Student: The target is a DUF2442 domain-containing protein from Ignavibacteria.

Target sequence: MPRLVSVKPNDSLKIFLRYEDGVEGHIDLSKTIDRNGFDELRDYSQFSKIYFDEHTDELCWPCGVRMCTNALYRQVSLLSLMNRLKISIDNV

Starting nanobody, numbered sequentially: QVQLVETGGGLVQPGGSLRLSCTASGFTGDILHFTWYRQAPGKQRELVAIIVASNGIAAYTDSVRGRFTISRDNTKNMVYLQMNSLKPEDTAVYYCNVDGSSSWGQGTQVTVSS

Folding the sequences together gives this model.
């Protein structure tokens, strides 16, 4: 699986991800936050503290939330391919 | 690891139809999306179509829109490509892919010739 090389949060609960194979895109985490009860992440001062843990290949927040970068890759790949074909969809 | 087997290619006259199939195995969990690519001699592999496995939303490159239909069967982990109104420029080896995987099958040859 390609490794994550960049993550950038924004103030609308989205993250921009770039992988080493050039796959890149935005993921809207608002539904994931809602479904899992990660309420602390709705505060941008907490959301913006996202970091990549190179040892586990996970995206992490200091509050303890962690997400697998390989699962996110499959989402980014889907959204990127749809965008190349001029179709905008929500992450699934 | 993931294994992909493409079938259904063949020789057909312009205006003809073919239905390609792809079986995916060796993965864990649910597949998020299926894609078809094609590669003509001397050219790079190009995106043809994609389908979201969960809801069936599909998209197509301009050159095949209206002629090709992608579909899937989640219970069999299969993806299909119905190709109608085939043209000589559709001649290529067709490959499926799942979830942006770096794993590829051998592909299936489609030849459209009079």
């Amino acid at each position: 699986m390609p490794r994550l090389v960049s993550v950038k949060p924004n103030d609308s609960l989205k993250i921009f991800l770039r992988y080493e194979d050039g796959v890149e895109g935005h993921i809207d985490l608002s539904k994931t936050i809602d479904r899992n009860g990660f309420d602390e992440l709705r505060d941008y001062s907490q959301f913006s503290k996202i970091y990549f843990d190179e040892h586990t290949d996970e995206l992490c927040w200091p509050c303890g939330v962690r997400m697998c970068t390989n699962a996110l890759y499959r989402q980014v790949s889907l959204l990127s391919l749809m965008n190349r074909l001029k179709i905008s969809i929500d992450n699934v | 690891q993931v294994q992909l087997v493409e079938t259904g290619g063949g020789l057909v006259q312009p205006g003809g139809s073919l239905r390609l199939s792809c079986t995916a195995s060796g993965f864990t969990g649910d597949i998020l999306h299926f894609t078809w690519y094609r590669q003509a001699p001397g050219k790079q592999r190009e995106l043809v179509a994609i389908i979201v496995a969960s809801n069936g939303i599909a998209a197509y490159t301009d050159s095949v829109r209206g002629r090709f239909t992608i579909s899937r069967d989640n219970t069999k982990n299969m993806v299909y490509l119905q190709m109608n109104s085939l043209k000589p420029e559709d001649t290529a080896v067709y490959y499926c892919n799942v979830d942006g995987s770096s794993s590829w099958g051998q592909g299936t040859q489609v030849t459209v010739s009079s």

Tutor: All structures and binding outcomes here are computed predictions, not measurements.

Student: What happens with leucine 32 to glutamine and alanine 59 to isoleucine in the binder?

Tutor: The calculation strongly disfavors the pair. Leu32, in CDR1, originally touches the target's Arg74, Gln75, Leu78 and Val92, while Ala59, in CDR2, meets its Leu85 and Ile87. The candidate cannot be placed reliably, and either edit could be responsible.

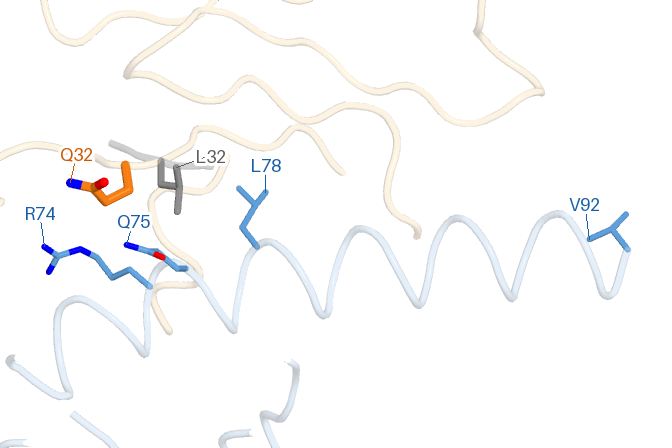
Leucine 32 to glutamine near Arg74, Gln75, Leu78 and Val92, with the old side chain gray, the new orange and target residues blue. Each close-up shows one of several predicted models, with close polar atoms joined by dashes; the text follows the consensus of the predictions, so the two can differ.

Student: And aspartate 99 to leucine?

Tutor: A large predicted loss. Asp99, in CDR3, forms a salt bridge with the target's Arg74. Uncharged leucine cannot, which may be why no dependable binding position emerges.

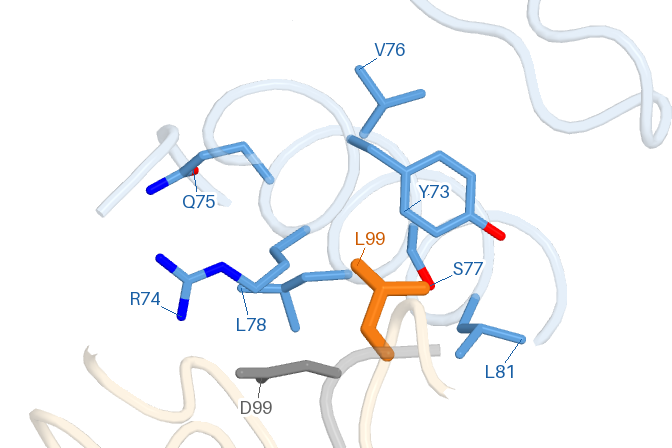
Aspartate 99 to leucine, overlaid on the parent's pose, near Tyr73 through Leu78.

Student: What about aspartate 30 to serine with leucine 32 to isoleucine?

Tutor: This candidate comes out ahead in the prediction and becomes the parent sequence. In CDR1, Ser30 keeps the backbone hydrogen bond to the target's Arg74. Ile32 retains Arg74 and Gln75 but leaves Leu78 and Val92, while the binder's His33 gains a hydrogen bond to target Ser77. That bond may help, though neither edit can take the credit alone.

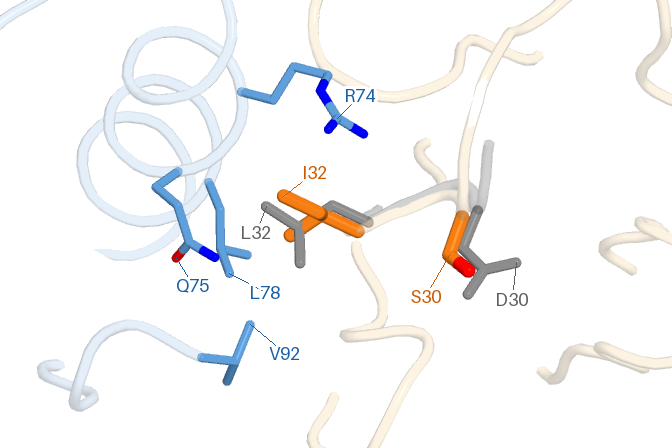
Leucine 32 to isoleucine and aspartate 30 to serine, with Arg74, Gln75, Leu78 and Val92.

Student: How does glycine 100 to aspartate fare?

Tutor: It is expected to be a much weaker binder. Gly100, in CDR3, only grazes the target's Tyr73 and Ser77. Aspartate rests against Ser77, but binder His33 loses its packing there and binder Val52 loses target Val92. An acid seems to fit poorly here.

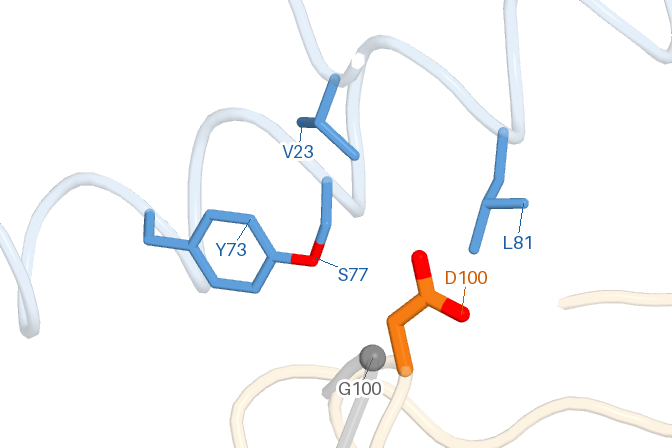
Glycine 100 to aspartate near Val23, Tyr73, Ser77 and Leu81.

Student: Isoleucine 50 to leucine?

Tutor: It falls far behind in the prediction. Ile50, in CDR2, nestles against Leu78, Leu81 and Met82 on a target helix. Leucine keeps only Met82 and picks up Leu85, and binder Asp99 adds a backbone hydrogen bond to target Ser77. The side chains are isomers, so shape probably matters.

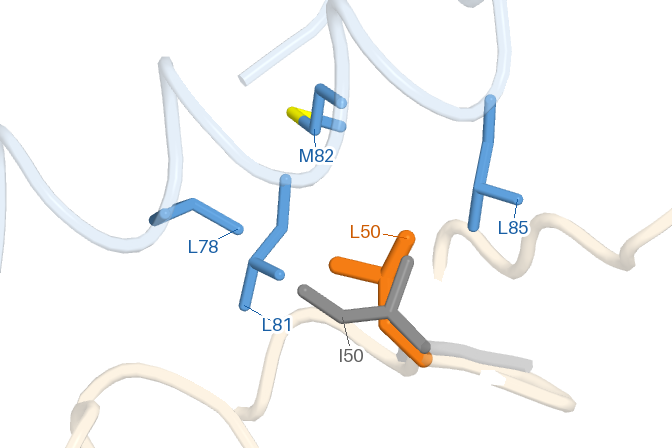
Isoleucine 50 to leucine beside Leu78, Leu81, Met82 and Leu85.

Student: What does isoleucine 32 to threonine do?

Tutor: The predicted loss is large, and the complex is too uncertain to describe. Threonine branches like isoleucine but is smaller and polar, suggesting that contact with the target's Arg74 and Gln75 needs more hydrocarbon.

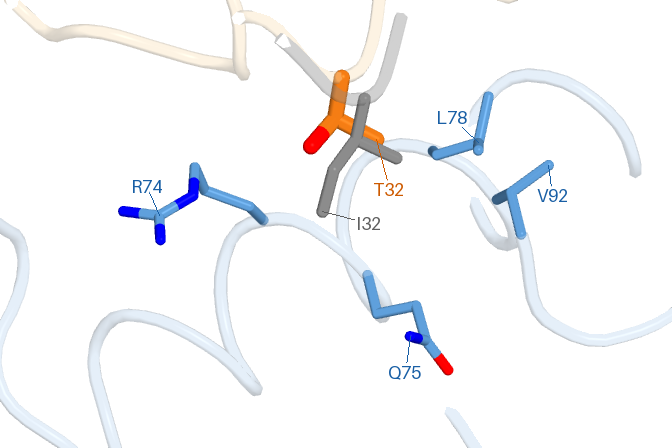
Isoleucine 32 to threonine near Arg74, Gln75, Leu78 and Val92.

Student: And serine 30 to valine?

Tutor: That is disfavored by the calculation. The backbone hydrogen bond to the target's Arg74 survives, so the contacts don't explain it.

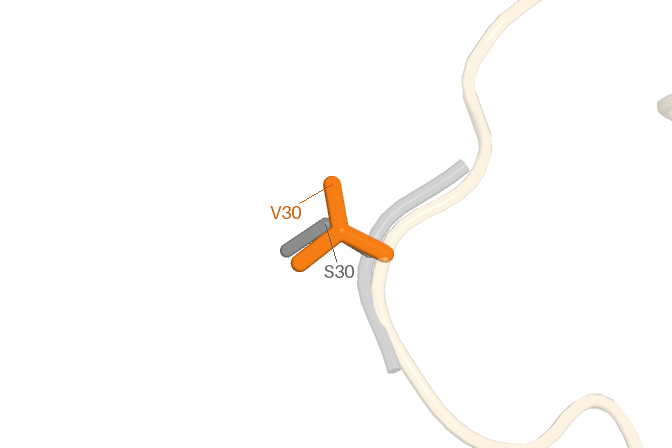
Serine 30 to valine, with no target residue close enough to draw.

Student: Suppose we combine serine 30 to threonine and glycine 100 to valine?

Tutor: A much weaker binder is expected. Val100 leans on the target's Tyr73 and Ser77, and binder Ile32 reaches Leu78. However, Thr30 loses the hydrogen bond to target Arg74, while binder His33 loses its bond to that residue's backbone and its packing against Ser77. The new contacts apparently cannot offset a loosened CDR1.

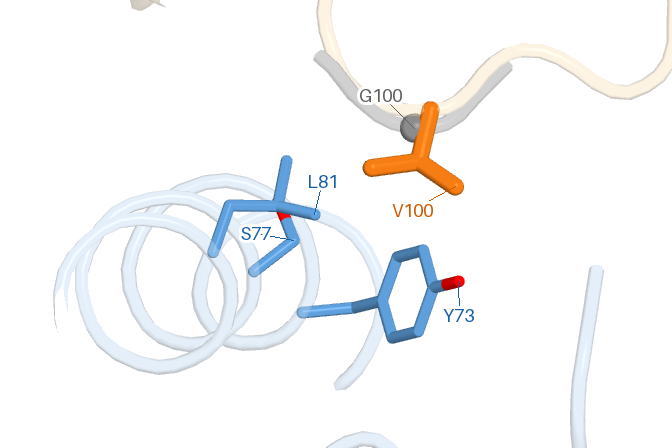
Glycine 100 to valine near Tyr73, Ser77 and Leu81.

Student: What about isoleucine 50 to valine with alanine 59 to serine?

Tutor: Together they come out far behind in the prediction. Val50 touches the target's Met82 and Leu85 but gives up Leu78 and Leu81, and Ser59 keeps Leu85 but loses Ile87. Thinner hydrophobic contact may outweigh a new backbone hydrogen bond from binder Gly100 to target Tyr73.

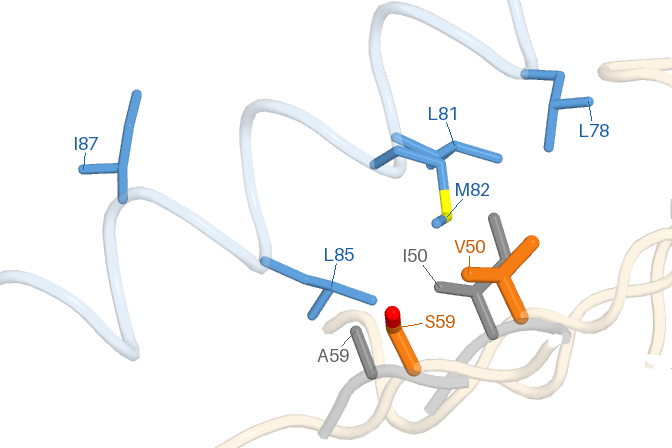
Isoleucine 50 to valine and alanine 59 to serine, with Leu78, Leu81, Met82, Leu85 and Ile87.

Student: And isoleucine 50 to valine with aspartate 99 to glutamate?

Tutor: The calculation heavily disfavors them and gives no trustworthy arrangement. Glutamate keeps the charge that pairs with the target's Arg74 but is longer, while valine offers the helix less surface. Their effects cannot be separated.

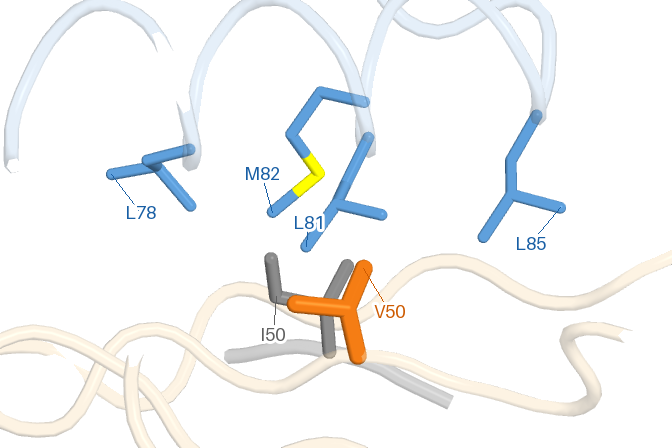
Isoleucine 50 to valine near Leu78, Leu81, Met82 and Leu85.

Student: How about isoleucine 50 to phenylalanine with alanine 59 to lysine?

Tutor: There is a large predicted loss. Phe50 keeps isoleucine's partners and adds the target's Leu85, but Lys59 loses Ile87 and only brushes Leu85. Binder Val52 also loses target Val92. Either the ring's bulk or a charge beside this hydrophobic patch could be the cost.

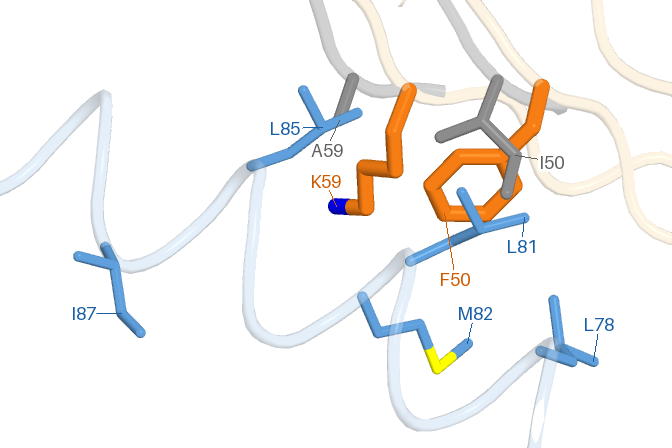
Isoleucine 50 to phenylalanine and alanine 59 to lysine, with Leu78, Leu81, Met82, Leu85 and Ile87.

Student: Isoleucine 50 to valine with alanine 59 to asparagine?

Tutor: This pair is expected to bind much more weakly. Val50 holds only the target's Met82, and Asn59 only Leu85. Losing their contacts with Leu78, Leu81 and Ile87 plausibly accounts for it.

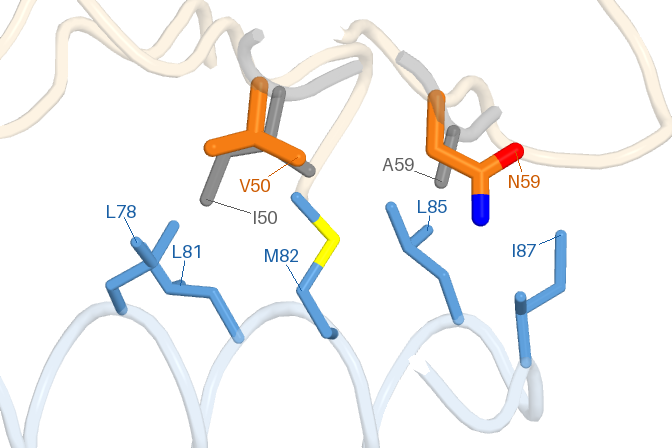
Isoleucine 50 to valine and alanine 59 to asparagine, with Leu78, Leu81, Met82, Leu85 and Ile87.

Student: What does alanine 59 to glycine do alone?

Tutor: It lands far behind in the prediction. Glycine scarcely reaches the target's Leu85 and Ile87, and binder Ile32 loses target Gln75. Alanine's methyl group seems to fill useful space, though glycine may also loosen the backbone.

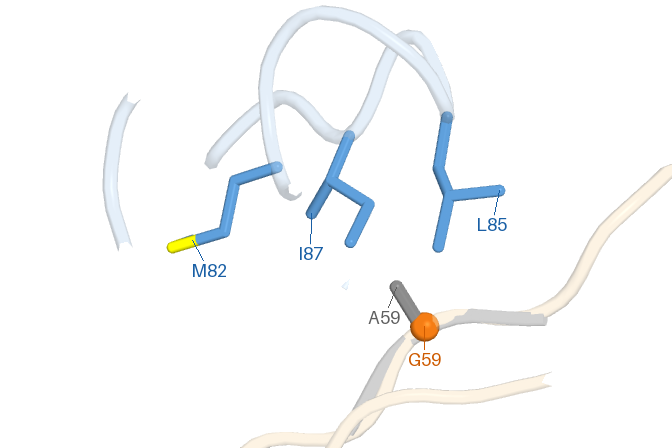
Alanine 59 to glycine near Met82, Leu85 and Ile87.

Student: And isoleucine 32 to tyrosine with histidine 33 to phenylalanine?

Tutor: A predicted loss. Tyr32 adds contact with the target's Leu78 and Phe33 with Leu81, while binder Ile50 trades Leu78 for Leu85. But phenylalanine cannot make histidine's hydrogen bonds to target Ser77 and the backbone of Arg74 and Leu78, which may matter more than extra packing.

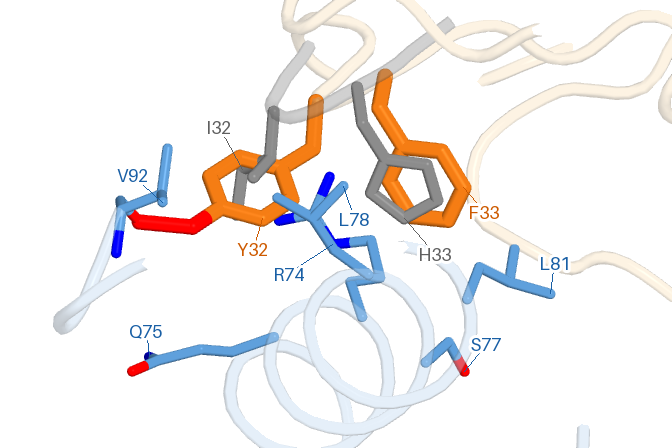
Histidine 33 to phenylalanine and isoleucine 32 to tyrosine, with Arg74, Gln75, Ser77, Leu78 and Leu81.

Student: How does glycine 100 to arginine fare?

Tutor: It is favored by the calculation and joins the parent sequence. Where glycine made only glancing contact, arginine forms a salt bridge with the target's Asp21, hydrogen bonds to Tyr73, and lies against Val23, Tyr73 and Ser77. Binder Ile32 also regains target Leu78. Length and positive charge, which aspartate and valine lack, likely explain the gain, despite the target's like-charged Arg84 nearby.

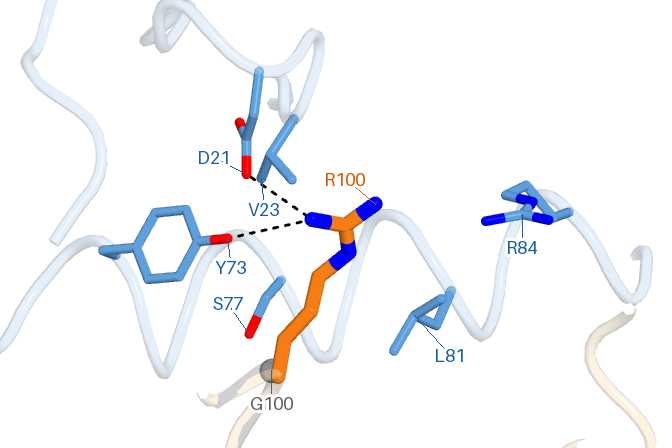
Glycine 100 to arginine among Asp21, Val23, Tyr73, Ser77 and Arg84.

Student: What about serine 30 to alanine with histidine 33 to leucine?

Tutor: The candidate trails far behind in the prediction, with no reliable placement. Alanine could still offer a backbone bond to the target's Arg74, whereas leucine lacks histidine's hydrogen-bonding ring. That makes position 33 the likelier cause, though it isn't isolated.

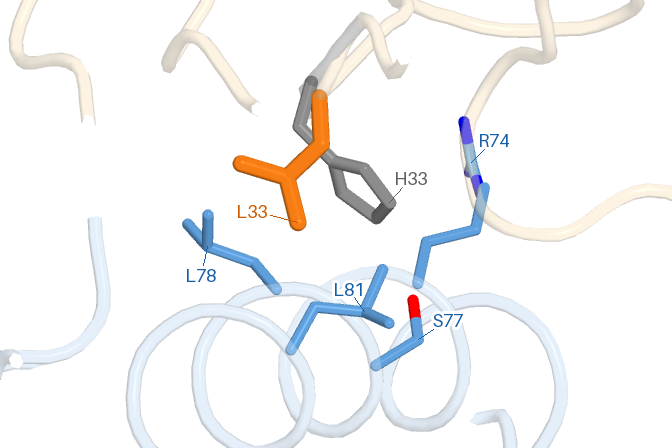
Histidine 33 to leucine, overlaid on the parent's pose, near Arg74, Ser77, Leu78 and Leu81.

Student: Aspartate 99 to serine?

Tutor: It is strongly disfavored by the calculation, and its position on the target is uncertain. Serine is polar but neutral, so, as with leucine, the missing salt bridge to the target's Arg74 is a probable reason.

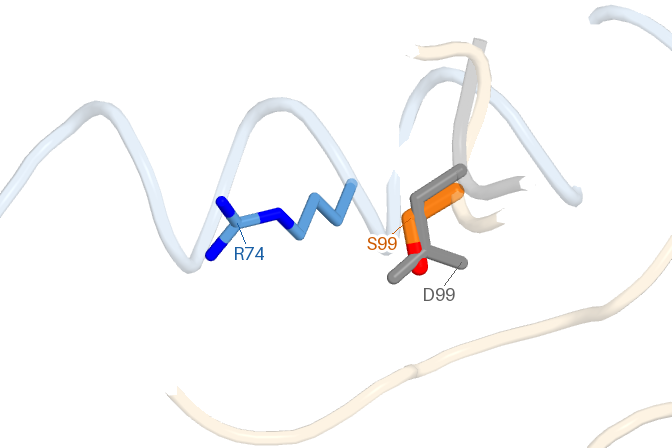
Aspartate 99 to serine near Arg74.

Student: And histidine 33 to tyrosine with aspartate 99 to asparagine?

Tutor: Expect a much weaker binder. Tyr33 still hydrogen bonds to the target's Ser77 and adds Leu81, but loses the bonds to the helix backbone. Asn99 touches target Arg74 without a salt bridge. The binder's Thr28 replaces Ser30 in bonding to Arg74, and its Ile32 loses Gln75 and Leu78. Weakening both polar anchors may be the problem.

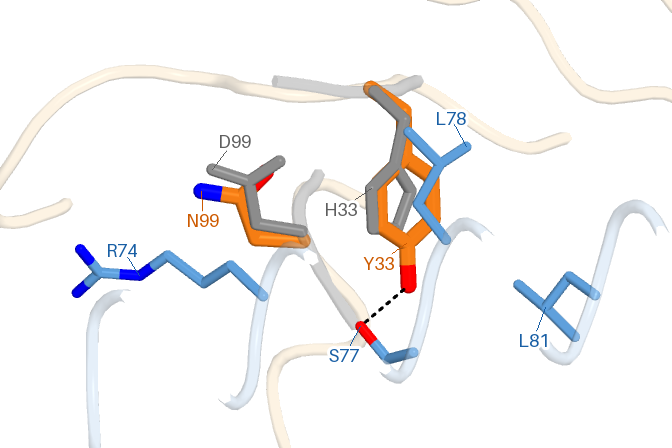
Histidine 33 to tyrosine and aspartate 99 to asparagine, with Arg74, Ser77, Leu78 and Leu81.

Student: What about threonine 28 to phenylalanine with valine 52 to methionine?

Tutor: They bring a predicted loss. Position 28, in CDR1, has no consistent target contact either way. In CDR2, Met52 keeps the target's Leu78 and exchanges Val92 for Met82 and Ile89. These contacts offer no clear explanation.

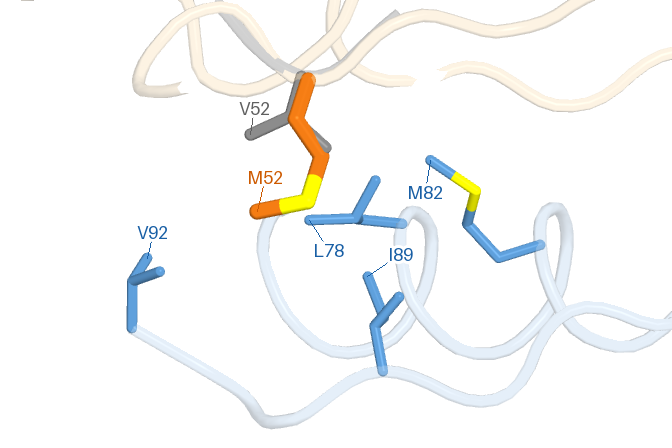
Valine 52 to methionine near Leu78, Met82, Ile89 and Val92.

Student: Which design is best overall?

Tutor: The one carrying aspartate 30 to serine, leucine 32 to isoleucine and glycine 100 to arginine. It is expected to be a stronger binder than the starting nanobody, and its interface is modelled with confidence.

Its sequence: QVQLVETGGGLVQPGGSLRLSCTASGFTGSIIHFTWYRQAPGKQRELVAIIVASNGIAAYTDSVRGRFTISRDNTKNMVYLQMNSLKPEDTAVYYCNVDRSSSWGQGTQVTVSS

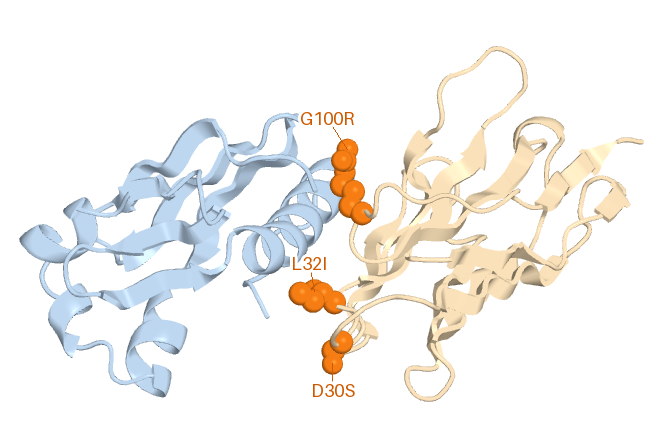
The final complex, target pale blue and binder pale orange, with side chains differing from the start as orange spheres.

Student: So what does this target want from a binder?

Tutor: The predictions favor close hydrophobic fit along its helix, flanked by polar anchors. The binder's Leu47, Ile50, Val52 and Ala59 cover the target's Leu78, Leu81, Met82, Leu85, Ile87 and Val92, with isoleucine preferred at 50 and a small nonpolar side chain at 59. In CDR1, the favored combination is serine at 30, hydrophobic isoleucine at 32 and hydrogen-bonding histidine at 33.

Charges should be complementary: binder Asp99 pairs with target Arg74, Arg100 with Asp21, and the unedited framework Asp62 with Lys86. The predictions argue against neutralizing 99, putting an acid at 100, making 32 small and polar, or reshaping 50 and 59. Replacing His33 also looks risky, although it only changes alongside other edits.